Biochemist: An arginine on a target helix sits in the middle of this site, ringed by nanobody side chains. The target is a TusA family sulfurtransferase from Nitrososphaerota.

Its sequence is: MSQEDSSIKPDKTIDMKGLLCPEPVFRTKQTIKEMNIDEILEVFADDPVAEEDIKSWINKSENELLSFNKDDKLLKFLIRKVK

The starting nanobody is: EVQLVESGGGVVQPGGSLRLSCAASGFTVSKYSMYWYRQAAGIERELIASIIRSGDTDYVDSVKGRFTISRDNSENTMYLQMNSLRAEDTGLYYCARDKYSPTGNTINYKKGYNYWGQGTLVTVSS

Modelled complex:
């Protein structure tokens, strides 16, 4: 699954490595709100709390998680704005 | 030059209210995402509220329902209305503007992400 998403080109990238809860989920929310429907956001974060915070928000907001990768502490999300 | 100046802090009893102001210069408040943070003694600054360009707002759970962020474009000022104040709300309150253009394709927040004000002190004590 994650190897096949290497062809996905994000429309916007936010790199939140070094930011702690709640910044990663807040800035992910705000960024998605300002994007157009069907655009793809790439997110980097490394706060362990951000994994569940962002996943939970994607599910509750009914946006689409296209992929998620975790390498050591590094988190990478690809999120499509649906709503 | 971007400048943010907070005011309206003070001493208030539990259950009381305060309205903080963030006067902006060097930019138009409606063109950027803006935030309120607070810092209690011995703790890092924590984001508590946001307002984005469309006017949509969001809050952390600890202040939701008690605090209201707003802006007045004619005064180029952002506000934080704080109601039902509690002792744990005591701290320095900072306004902040997102450093990056909302039209940018890649944003790296690790290298600095906000312009900051100097803070205004709120003390909630009986």
């Amino acid at each position: 699954m994650s190897q096949e998403d290497s062809s996905i080109k994000p429309d916007k990238t936010i790199d939140m490595k070094g930011l702690l809860c709640p910044e990663p989920v807040f800035r992910t929310k705000q960024t998605i709100k300002e994007m157009n429907i069907d655009e793809i956001l790439e997110v980097f974060a490394d706060d362990p709390v951000a994994e569940e915070d962002i996943k939970s928000w994607i599910n509750k907001s009914e946006n689409e998680l296209l992929s998620f990768n975790k390498d050591d502490k590094l988190l990478k999300f690809l999120i499509r704005k649906v709503k | 030059e971007v400048q943010l100046v907070e005011s309206g802090g003070g001493v208030v009893q539990p259950g009381g209210s305060l309205r903080l102001s963030c006067a902006a210069s060097g930019f138009t408040v409606s063109k950027y995402s803006m935030y309120w943070y607070r810092q209690a003694a011995g703790i890092e600054r924590e984001l508590i509220a946001s307002i984005i360009r469309s006017g949509d707002t969001d809050y952390v759970d600890s202040v939701k329902g008690r605090f209201t962020i707003s802006r007045d474009n004619s005064e180029n000022t952002m506000y934080l209305q704080m109601n039902s104040l509690r002792a744990e709300d005591t701290g320095l309150y900072y306004c902040a503007r997102d450093k990056y253009s909302p039209t940018g394709n890649t944003i790296n927040y690790k290298k600095g992400y906000n312009y900051w004000g100097q803070g205004t002190l709120v003390t909630v004590s009986s």

Numbering each chain sequentially, without an antibody scheme, how do they meet?

Structural biologist: Every structure and outcome here comes from computation, with no experimental check. That arginine, R27, touches binder Y35, Y37, D98, Y109, Y113 and N114. Binder L47, S50, D58 and V60 surround target F26, while CDR3 pairs with the target strand around T13 and D15.

Biochemist: Call the best design so far the parent. What does N105Y in CDR3 do?

Structural biologist: It is predicted to be neutral, so the parent stays. The tyrosine keeps the backbone pairing with target T13, rests against D11 and hydrogen-bonds to the backbone of P10, without any evident benefit.

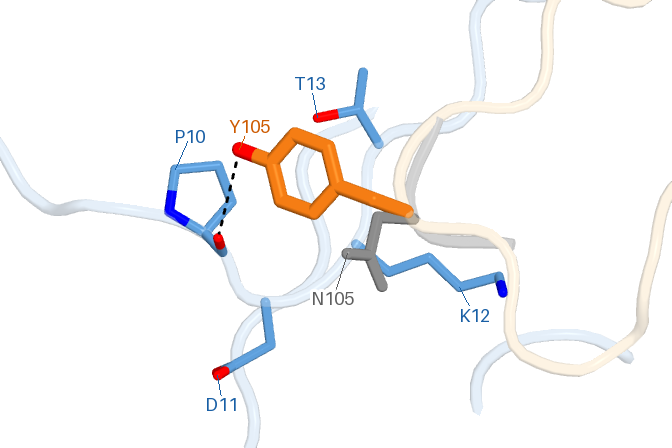
N105Y, with the old side chain gray, the new one orange, and target P10, D11, K12 and T13 blue. In every panel, a dashed line is a polar contact in that particular model; the description keeps to bonds found in a majority of the models.

Biochemist: And P102N/N105G, in the same loop?

Structural biologist: Computed binding holds about level, and neither swap is kept. Binder 102 trades a backbone hydrogen bond to target K12 for contact with E34. Glycine still pairs with target T13, as expected for a bond that needs no side chain.

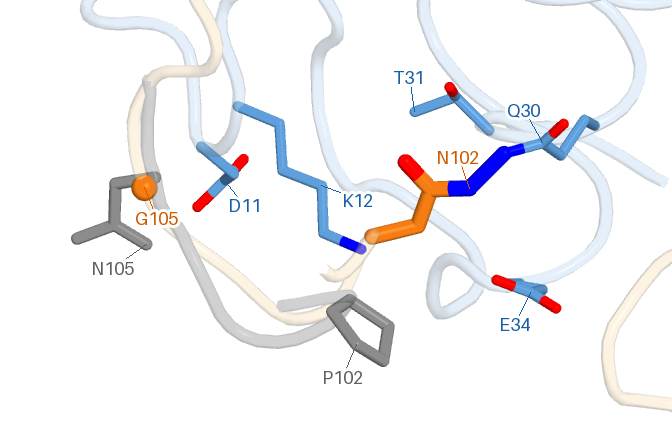
P102N/N105G, with target D11, K12, Q30, T31 and E34.

Biochemist: What about S30D in CDR1?

Structural biologist: This mutant comes out ahead in the prediction and becomes the parent. Neither side chain steadily touches the target, but binder Y35 gains a hydrogen bond and packing with target Q30, and binder R53 settles against E34. The effect may be indirect.

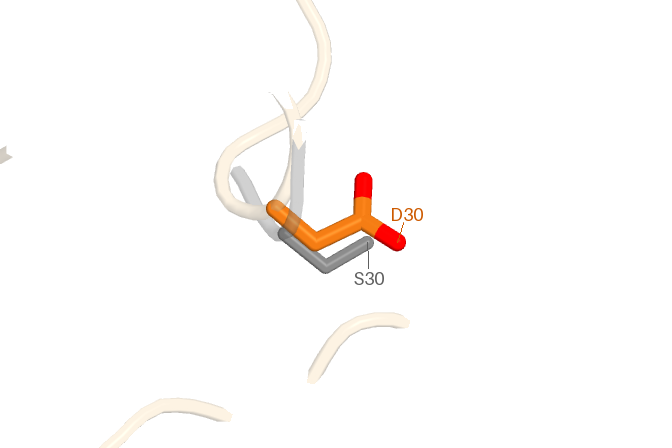
S30D, with no target residue near enough to draw.

Biochemist: How does N108Y in CDR3 fare?

Structural biologist: Computed binding goes down. Either side chain lies against target D15, so the ring finds no new partner, while the contacts that binder Y35 and R53 have just gained disappear. Perhaps its bulk shifts the fit.

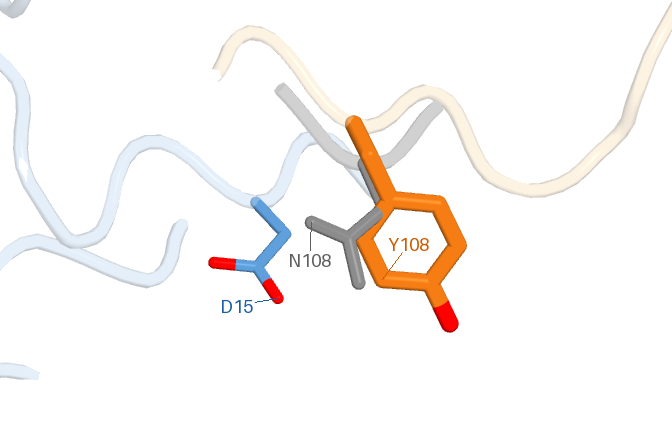
N108Y, with target D15.

Biochemist: What happens with D58E in CDR2?

Structural biologist: It comes out behind in the prediction. The longer acid keeps the contact with target F26 and the salt bridge to K29, and adds a bridge to K33. The contacts don't explain the decline.

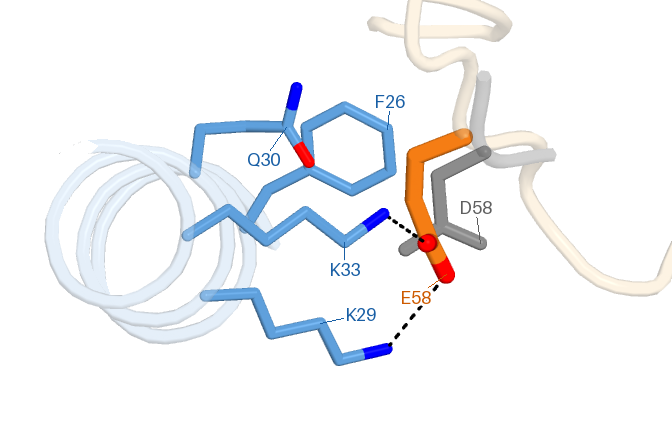
D58E, with target F26, K29, Q30 and K33.

Biochemist: And I52Q/R53N, also in CDR2?

Structural biologist: The pair is predicted to be deleterious. Binder I52 spans target Q30, K33 and E34, whereas glutamine touches only Q30. Asparagine gives up everything R53 does at target E34, including the salt bridge. Either loss could be responsible.

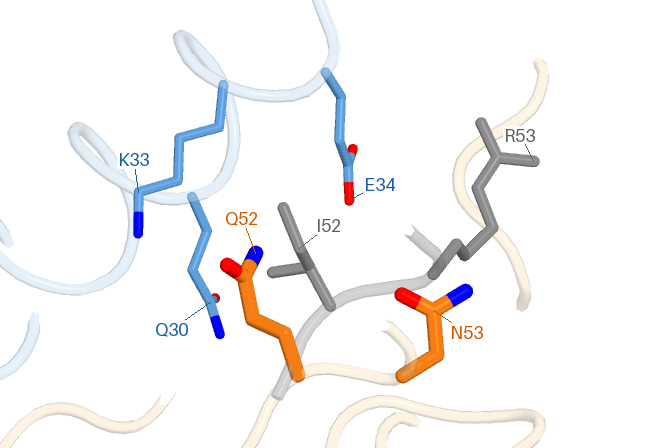
I52Q/R53N, with target Q30, K33 and E34.

Biochemist: What does Y35S do in CDR1?

Structural biologist: It lowers computed binding. Serine still hydrogen-bonds to target R27, but loses the ring's packing there and all contact with Q30. A hydroxyl alone seems a poor substitute for a ring lying against the helix.

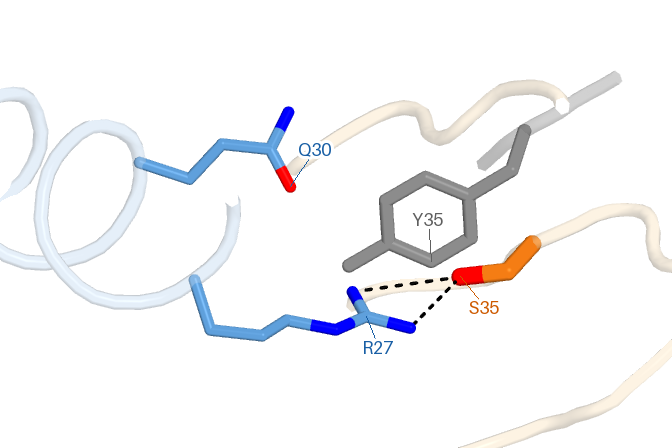
Y35S, with target R27 and Q30.

Biochemist: And Y109D in CDR3?

Structural biologist: Computed binding goes down steeply. The tyrosine nestles against target M16, L19 and R27 while its backbone pairs with D15. Aspartate holds no lasting contact, and the pairing with target T13 slips from binder N105 to T106. A short, charged group probably suits this largely greasy patch badly.

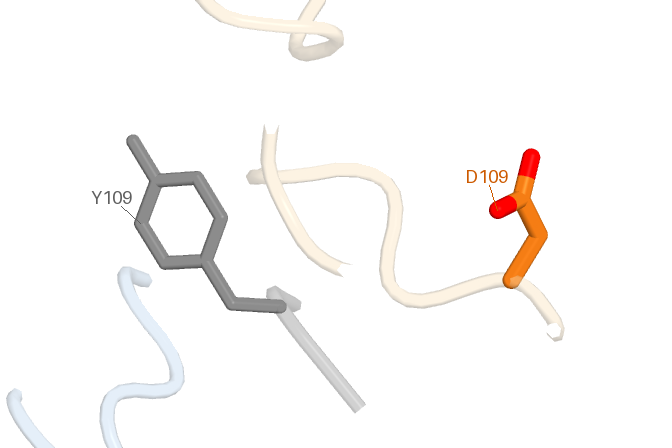
Y109D, with the old binder laid onto the new pose and no target residue near enough to draw.

Biochemist: What about N114Q, further along CDR3?

Structural biologist: The prediction puts it behind the parent. Asparagine hydrogen-bonds to target R27, but glutamine only grazes it, and binder Y113 loses its contact with that arginine too. The extra methylene likely misplaces the amide.

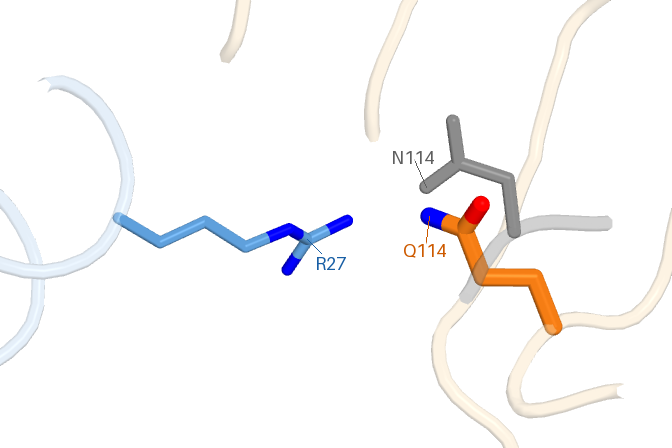
N114Q, with target R27.

Biochemist: How does Y109L compare with the parent?

Structural biologist: It is predicted to be deleterious, so the parent still carries only S30D. Leucine preserves the backbone pairing with target D15 and touches M16 and R27, but misses L19. Being hydrophobic apparently replaces only part of what tyrosine offers.

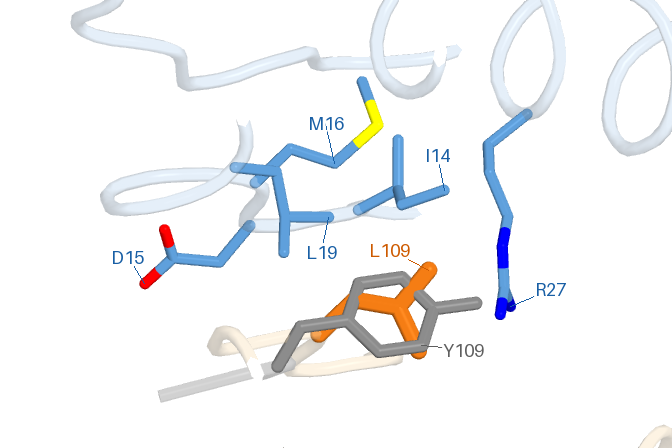
Y109L, with target I14, D15, M16, L19 and R27.

Biochemist: And N105D/K110S in CDR3?

Structural biologist: Computed binding goes up, and both swaps join the parent. Aspartate keeps the backbone pairing with target T13, and serine lies against target K17, where the binder's lysine has no stable contact. Removing a positive charge near K17 may ease repulsion, but neither swap is tested alone.

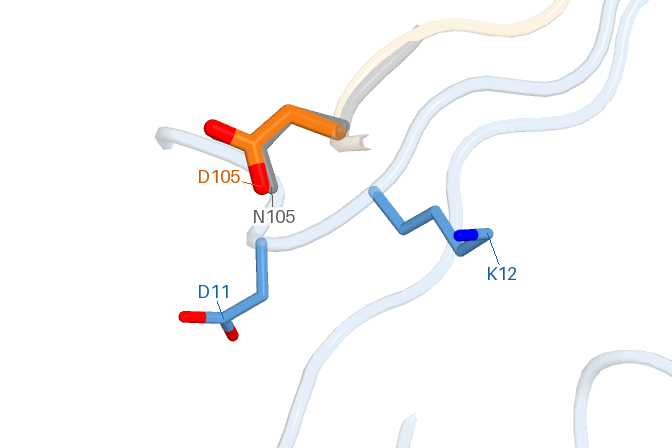
The N105D swap, with target D11 and K12.

Biochemist: What does Y109I/Y113A do?

Structural biologist: This mutant comes out far behind in the prediction. Isoleucine keeps the partners Y109 has in this parent, target I14, D15, M16, L19 and R27. Alanine loses Y113's packing against L19 and R27. That points toward the missing ring at 113, though isoleucine may share the blame.

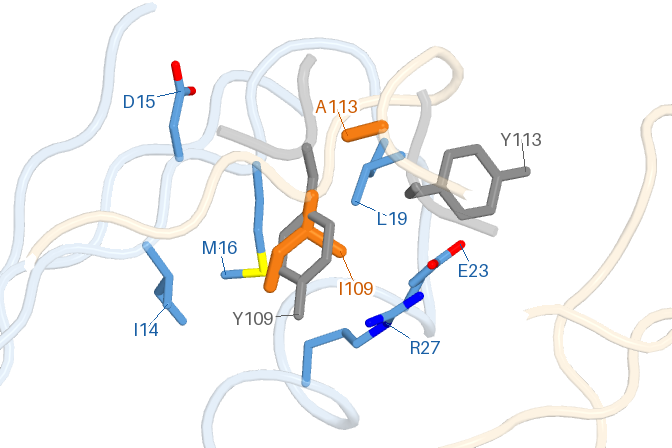
Y109I/Y113A, with target I14, D15, M16, L19, E23 and R27.

Biochemist: And G104E in CDR3?

Structural biologist: It is predicted to be beneficial and is carried forward. The backbone hydrogen bond to target K12 persists, and no new contact appears. An acid near that lysine might offer a general electrostatic attraction, although no salt bridge is modelled.

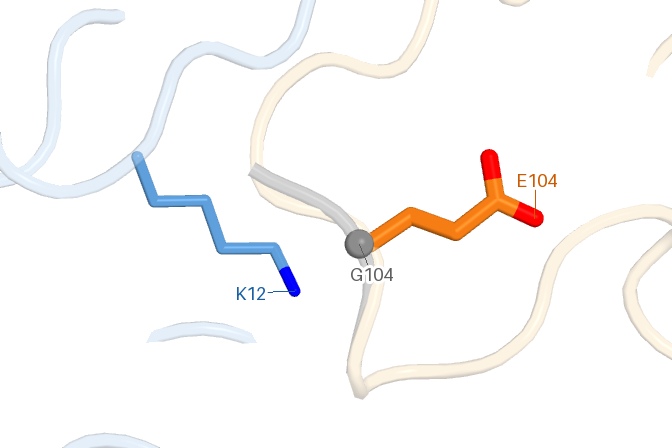
G104E, with target K12.

Biochemist: How about R53I/Y109H, across CDR2 and CDR3?

Structural biologist: Computed binding drops sharply. Both positions keep their backbone hydrogen bonds, but isoleucine loses the salt bridge and packing with target E34, and histidine touches M16 and L19 without reaching R27. The cost can't be divided between them.

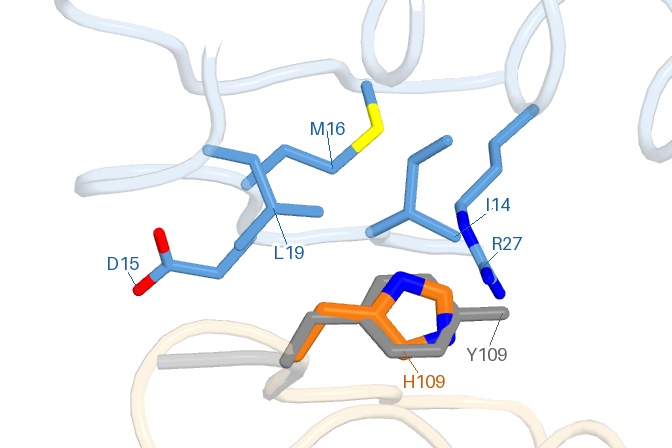
The Y109H swap, with target I14, D15, M16, L19 and R27.

Biochemist: What does Y109L do on the current parent?

Structural biologist: Here it is predicted to be strongly deleterious. Leucine keeps target D15, L19 and R27 but exchanges M16 for I14. Elsewhere, binder L47 loses target P22, and binder R53 and P102 no longer pack against E34. In both backgrounds, leucine seems unable to cover the same patch as the ring.

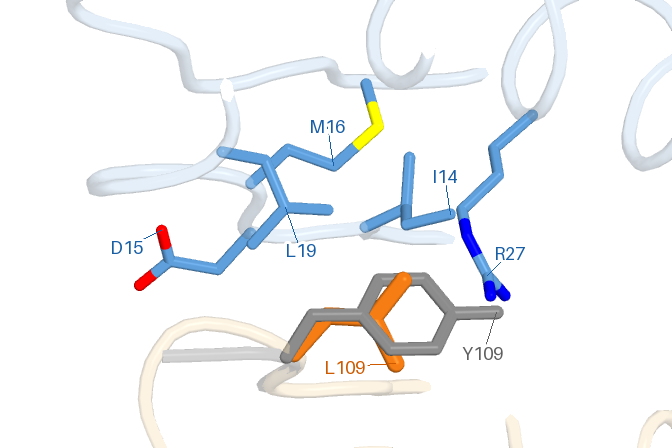
Y109L, with target I14, D15, M16, L19 and R27.

Biochemist: And D98A/S110G in CDR3?

Structural biologist: The prediction leaves it far behind. Alanine removes the salt bridge to target R27, while binder 110 only brushes D15 and K17, whether serine or glycine. Depriving the enclosed arginine of this countercharge is the likelier cause, though glycine could also loosen the loop.

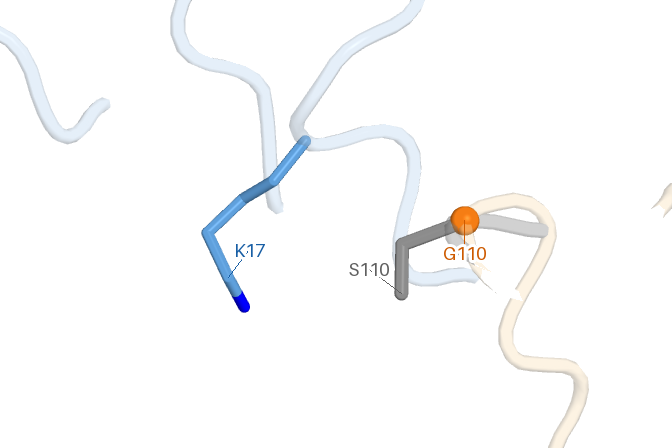
The S110G swap, with target K17.

Biochemist: What about S33K/D58S, across CDR1 and CDR2?

Structural biologist: Computed binding goes down, and the parent stands. Binder S33 has no steady partner, whereas the lysine reaches target Q30, T31 and E34. Serine at 58 stays on target F26 and hydrogen-bonds to target Q30 and K33, but forfeits the salt bridge to K29. The new contacts may not repay that loss, or the added positive charge may be unwelcome.

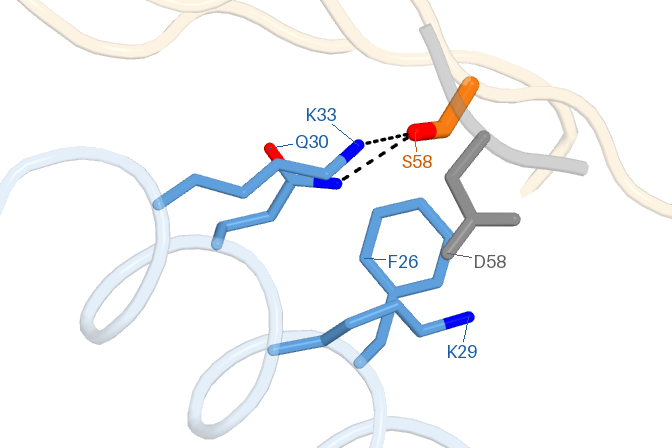
The D58S swap, with target F26, K29, Q30 and K33.

Biochemist: Which design is best overall?

Structural biologist: S30D/G104E/N105D/K110S, which comes out far ahead of the start in the prediction, with a confidently modelled interface.

Its sequence is: EVQLVESGGGVVQPGGSLRLSCAASGFTVDKYSMYWYRQAAGIERELIASIIRSGDTDYVDSVKGRFTISRDNSENTMYLQMNSLRAEDTGLYYCARDKYSPTEDTINYSKGYNYWGQGTLVTVSS

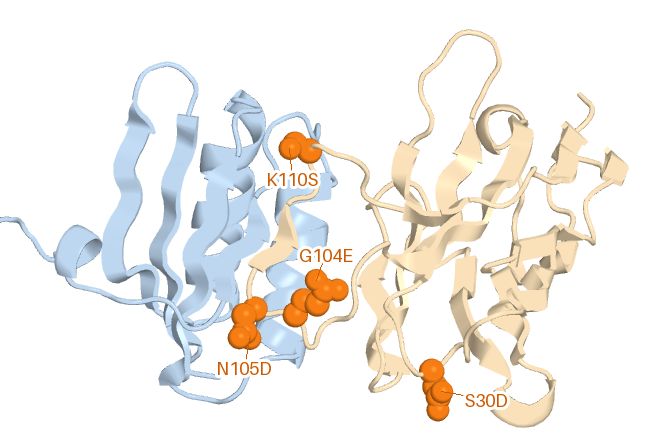
The whole final complex, with the target pale blue, the binder pale orange and the side chains of S30D/G104E/N105D/K110S as orange spheres.

Biochemist: So what does this target want from a binder?

Structural biologist: The predictions favor surrounding target R27 with tyrosines at binder 35 and 109 and a short amide at 114. Paired swaps also support an acid at 98 and a ring at 113, which shares target L19 with Y109.

Along the helix, they favor keeping binder I52 and R53 against target E34, and aspartate at 58 beside F26 and K29. Binder Y37, L47, S50 and V60 also line this face, and I107 pairs with the target strand, though no mutant tests them.

At the edges, they lean toward a more negative binder, with acids at 30 and 104, plus D105 together with S110, plausibly suiting the site's many lysines. They disfavor shrinking the central tyrosines, putting an acid at 109, lengthening D58 or N114, and placing a bulky ring at 108.